Student: The target is a STAS domain-containing protein from Actinomycetes: MNTELTLDQTRSDDGALALAATGEIDLSNVGIFTAGLEAALRQTGDVLTVDLTEVNYLDSAAINALFLHADQIRIVANRLLNAILTLSGLADLVPVDIVGGSPT

The starting design is a 74-residue minibinder: SREELRRLIYLFLKRQAETAARHFGGEVAELAGELTEENMDETVRRLIEAVSRESPEAGRNFRAMFENLMRHLQ

Predicted complex (target, then binder):
Amino acid sequence: MNTELTLDQTRSDDGALALAATGEIDLSNVGIFTAGLEAALRQTGDVLTVDLTEVNYLDSAAINALFLHADQIRIVANRLLNAILTLSGLADLVPVDIVGGSPT
Amino acid sequence: SREELRRLIYLFLKRQAETAARHFGGEVAELAGELTEENMDETVRRLIEAVSRESPEAGRNFRAMFENLMRHLQ
């Protein structure tokens, strides 16, 4: 049974496209995430916002999928992902905005 | 602290190992079950080798992540 993941494409009032993920992204479902990411990138004329604020876990497969498109995306995430995005090196290549980033 | 960072890295790698175990079974599952904070360095290296035999791509991703994470403990 695959780890739960839901994907949704949204548009802001200015027309900017975002791919919003909910759940966890890992080896068991990264194919679904990659397909959604690539589909959204085909519809994006500039930089795609990848909204991970409802994602609680990323493994190495998920991080690699994001690395492969680093020059085409920006990330919005929650505090739970801040450590792995930083330690993996992804935050050095991709703009990352941490929502609710106050220290706890 | 370095101890807290090591524990965080262990928890991340253990979680990844458990997903790999469900996905690949066999030797991968055996090694995932043996993984502890104390044996992390050696056991994850063996696990990466086992994953690589099942899927070279999955092995490469796991190795890159492991190397990036462990660099912070040096």

Where do they meet?

Tutor: Binder helices 1 and 4 cover a site that includes target loop residues E24, D26, L27, Y57 and D59, and helical residues S60, N64, I84, L87 and S88. Every structure and binding outcome here comes from computation rather than measurement.

Student: Binder N61, in helix 4, rests against target S60 and N64. What does N61Y do?

Tutor: It is predicted to weaken binding greatly. No reliable complex emerges, perhaps because the ring is too bulky here.

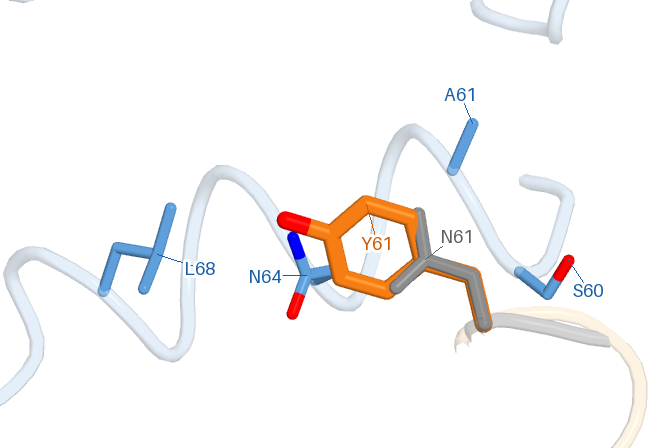
N61Y laid onto the earlier pose near target S60, A61, N64 and L68, with the old side chain gray, the new one orange and target residues blue. Throughout, dashed lines are the polar contacts of just the one model drawn; the text goes by what most predictions agree on, which may be fewer bonds.

Student: Binder H23, in helix 1, touches target L27, while M65, in helix 4, meets target S60, I63, I84 and S88. What about H23Y/M65E?

Tutor: Predicted binding is sharply reduced. Y23 reaches L27 and S28, but E65 keeps only S60, hydrogen-bonding to its backbone. A charge may suit this partly nonpolar patch poorly, though either mutation could be responsible.

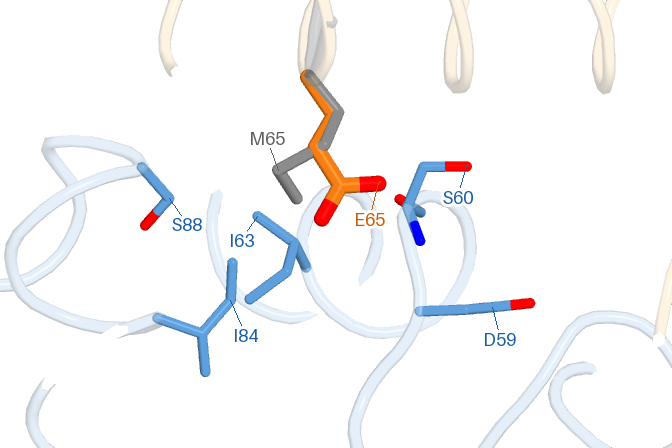
M65E with target D59, S60, I63, I84 and S88.

Student: The next candidate is L5F/R15H, both in helix 1. L5 touches target L87, and R15 forms a salt bridge with target E24 while lying against Y57.

Tutor: The pair is computed to be highly unfavorable, with no dependable pose. Shorter, mostly neutral histidine probably cannot keep the salt bridge, but F5 may contribute too.

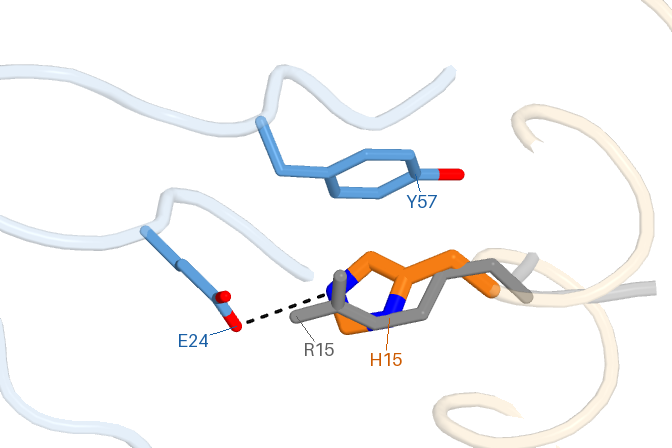
R15H with target E24 and Y57.

Student: And H72A? That helix 4 histidine leans on target L87 and hydrogen-bonds to its backbone.

Tutor: The predicted effect is negative. Alanine only grazes L87 and cannot make that side-chain bond, which likely explains the loss.

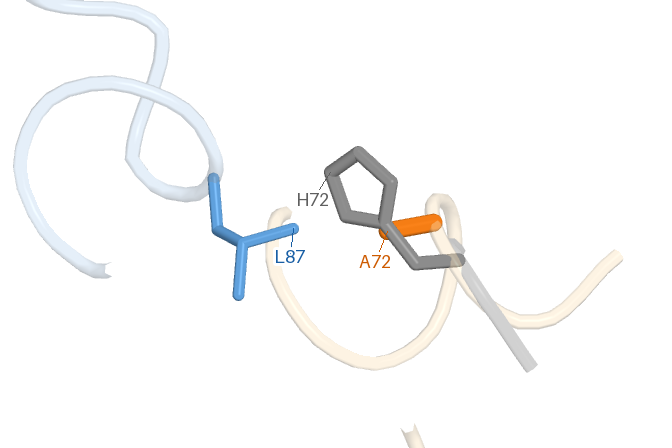
H72A with target L87.

Student: Binder Q16, in helix 1, contacts target D59, makes a backbone hydrogen bond with Y57, and bonds to S60, including its backbone. How does Q16P fare?

Tutor: It is expected to reduce affinity severely, and the binder's placement becomes uncertain. Proline lacks hydrogen-bond donors and may also distort the helix.

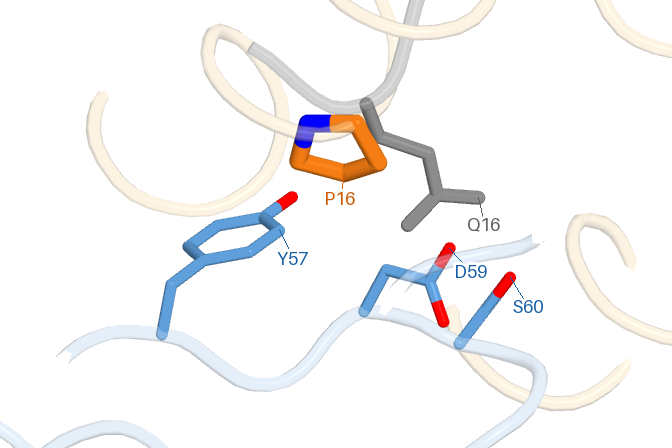
Q16P with target Y57, D59 and S60.

Student: What about E57D, where the helix 4 glutamate just brushes target N64?

Tutor: Predicted binding is essentially unchanged. Aspartate makes no lasting target contact, suggesting the original contributes little. The working design keeps E57.

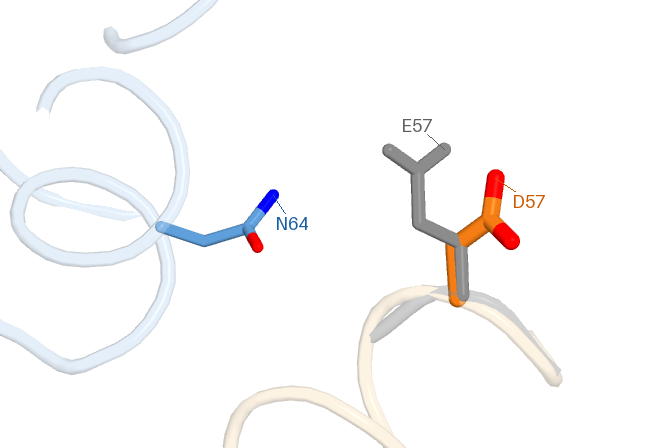
E57D with target N64.

Student: Q16R/H23I replaces the binder's links to target Y57, D59 and S60, along with its histidine against L27.

Tutor: Together they are predicted to weaken binding markedly, leaving no trustworthy pose. Arginine may be too long beside S60, but its effect cannot be separated from isoleucine's.

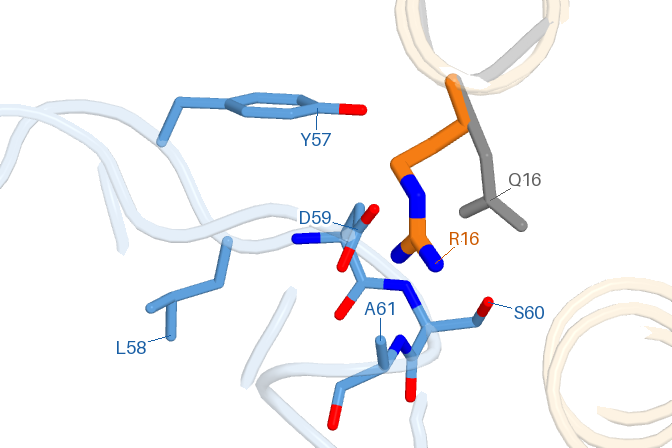
Q16R laid onto the earlier pose near target Y57, L58, D59, S60 and A61.

Student: What happens with R15L alone, at the binder's contact with target E24 and Y57?

Tutor: The predicted effect is strongly negative, and the complex is poorly defined. Leucine cannot pair with E24, which suggests that arginine's charge and reach matter.

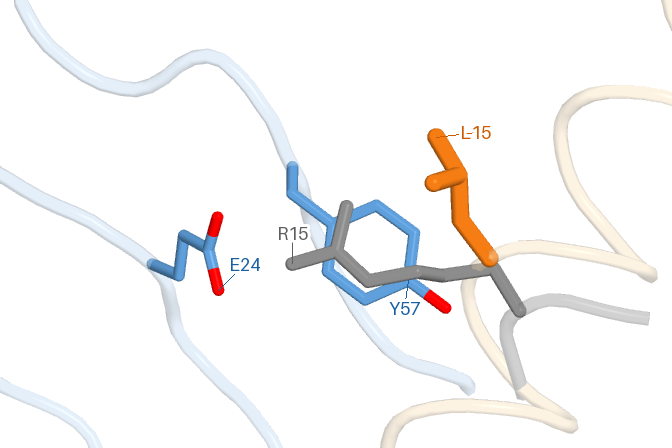
R15L with target E24 and Y57.

Student: Consider Q16H/M65F. Binder Q16 engages target Y57, D59 and S60, and M65 lies against S60, I63, I84 and S88.

Tutor: Predicted binding is reduced. H16 preserves glutamine's contacts, whereas F65 retains only S60 and I84. Binder F12 also leaves target Y57 and gains A83 and L87. The rigid ring at 65 may fit poorly, though neither mutation is isolated.

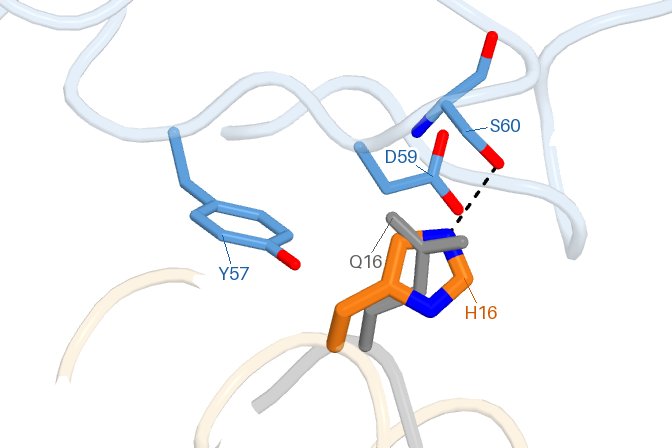
Q16H with target Y57, D59 and S60.

Student: And T19S/N68D? T19, in helix 1, touches and hydrogen-bonds to target D26. N68, in helix 4, contacts target S88 and bonds to its backbone.

Tutor: This candidate is computed to be very unfavorable and has no convincing pose. Serine lacks threonine's methyl group, and aspartate cannot donate a hydrogen bond as asparagine does. Either loss might matter.

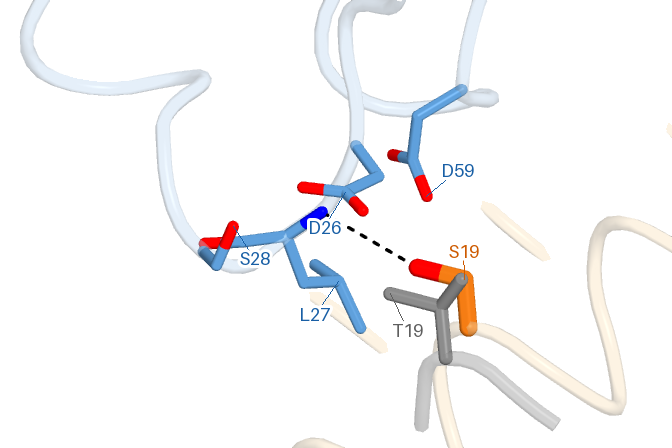
T19S with target D26, L27, S28 and D59.

Student: Binder F12, in helix 1, sits against target Y57, L58, D59 and I84. What does F12H do?

Tutor: It is predicted to strengthen binding, so it enters the working design. H12 keeps Y57 and I84 and adds a backbone hydrogen bond with Y57. A smaller side chain may settle more easily beside this loop.

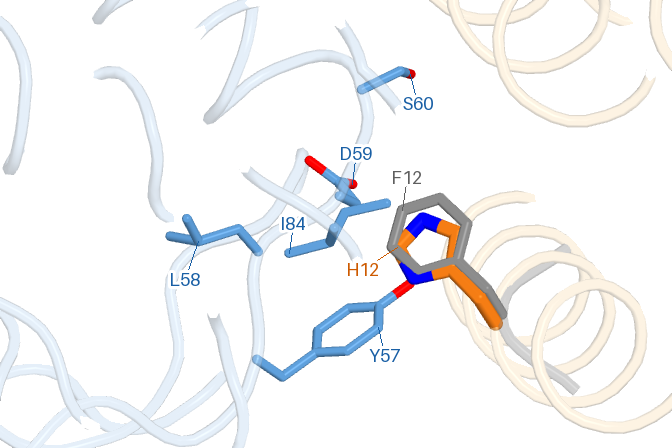
F12H with target Y57, L58, D59, S60 and I84.

Student: From there, what about H12N/R15H? Binder H12 touches target Y57 and I84, and R15 meets E24 and Y57.

Tutor: Predicted binding is greatly reduced, with no reliable placement. R15H again probably sacrifices the salt bridge, so this says little about asparagine at 12.

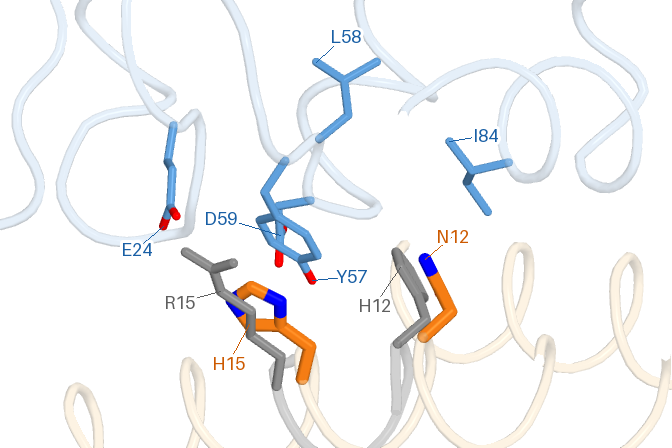
H12N/R15H with target E24, Y57, L58, D59 and I84.

Student: R15V/H72S changes the binder's partners for target E24 and Y57, and for L87 and its backbone.

Tutor: It is expected to reduce affinity substantially, and the pose is unresolved. Valine is uncharged and serine is short, so both interactions are plausibly lost.

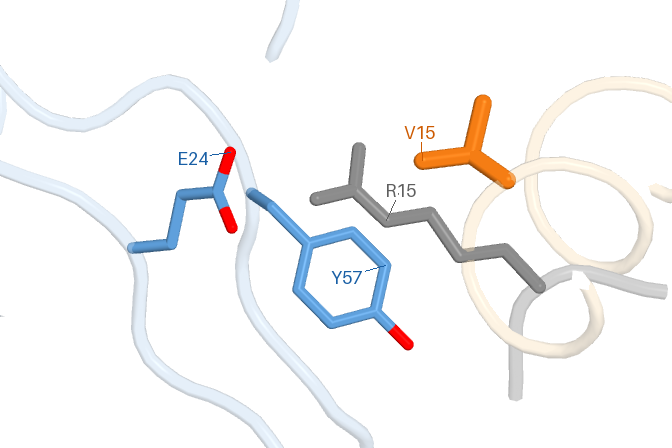
R15V with target E24 and Y57.

Student: How about N61G, at the binder position facing target S60 and N64?

Tutor: The predicted effect is negative and large. Glycine scarcely reaches S60, binder H12 loses its bond with target Y57, and binder L69 loses a contact with target I84. Given the tyrosine result, this position seems to need a medium-sized side chain.

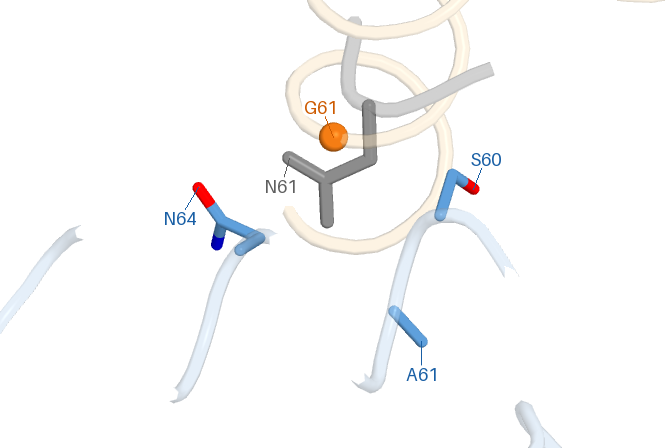
N61G with target S60, A61 and N64.

Student: And M65L, where the methionine touches target S60, I63, I84 and S88?

Tutor: Predicted binding is improved, and the working design now carries F12H/M65L. Leucine keeps all those contacts except I63. Binder F62 gains a backbone hydrogen bond with target S60, while H12 loses its bond with Y57. Compact, nonpolar leucine may fit better than flexible methionine, charged glutamate or bulky phenylalanine.

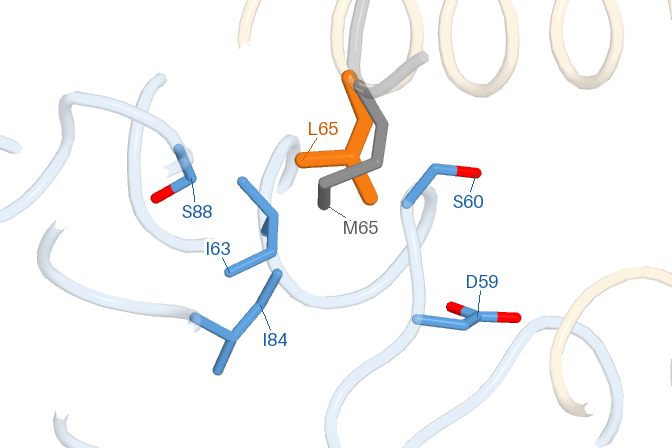
M65L with target D59, S60, I63, I84 and S88.

Student: What about H12I/Q16N? Binder H12 now touches target Y57 and I84 and bonds to the L58 backbone. Q16 still engages Y57, D59 and S60.

Tutor: The pair is expected to enhance affinity, and both mutations are kept. I12 rests against A83 and I84, while N16 preserves the Y57 and S60 hydrogen bonds but leaves D59.

Elsewhere, binder L8 reaches target L87, binder N61 reaches target A61, and R15 adds a backbone bond with Y57. Binder F24, F62 and L65 lose their links to target L27, S60 and I84, respectively. Nonpolar packing and a shorter amide may help the helix settle, but neither mutation can be credited alone.

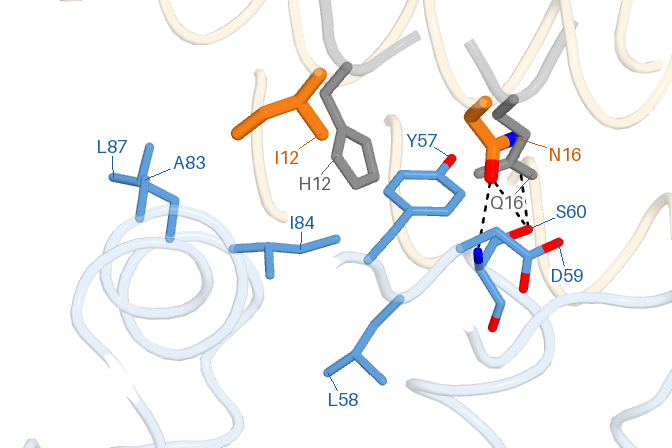
H12I/Q16N with target Y57, L58, D59, S60, A83, I84 and L87.

Student: Which design is best overall?

Tutor: The one carrying F12I/Q16N/M65L relative to the start. Its predicted binding is greatly improved, and its interface is modelled with confidence.

Its sequence is: SREELRRLIYLILKRNAETAARHFGGEVAELAGELTEENMDETVRRLIEAVSRESPEAGRNFRALFENLMRHLQ

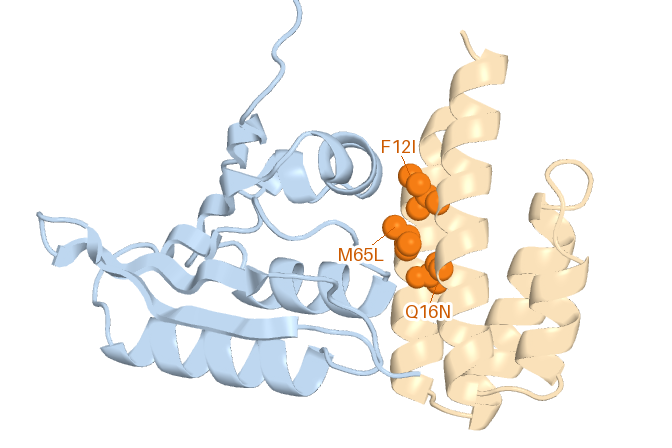
The final complex, with the target pale blue, the binder pale orange and side chains that differ from the start as orange spheres.

Student: So what does this target want from a binder?

Tutor: The predictions favor arginine at binder position 15, pairing with target E24 and lying against Y57, and a hydrogen-bonding side chain at 16, such as asparagine, facing target S60. They favor a medium-sized residue like asparagine at 61, leucine at 65, and histidine at 72 to reach the target L87 backbone.

Around target A83, I84 and L87, the best model places the binder's nonpolar L5, L8, I12 and L69. Binder T19 and H23 cover target L27, and N68 bonds to the target S88 backbone, although these three are only varied in pairs.

The predictions argue against replacing R15, putting proline at 16, using tyrosine or glycine at 61, or trimming 72 to alanine. Less certainly, since the evidence comes from paired mutations, they disfavor arginine at 16 and an acidic or aromatic side chain at 65.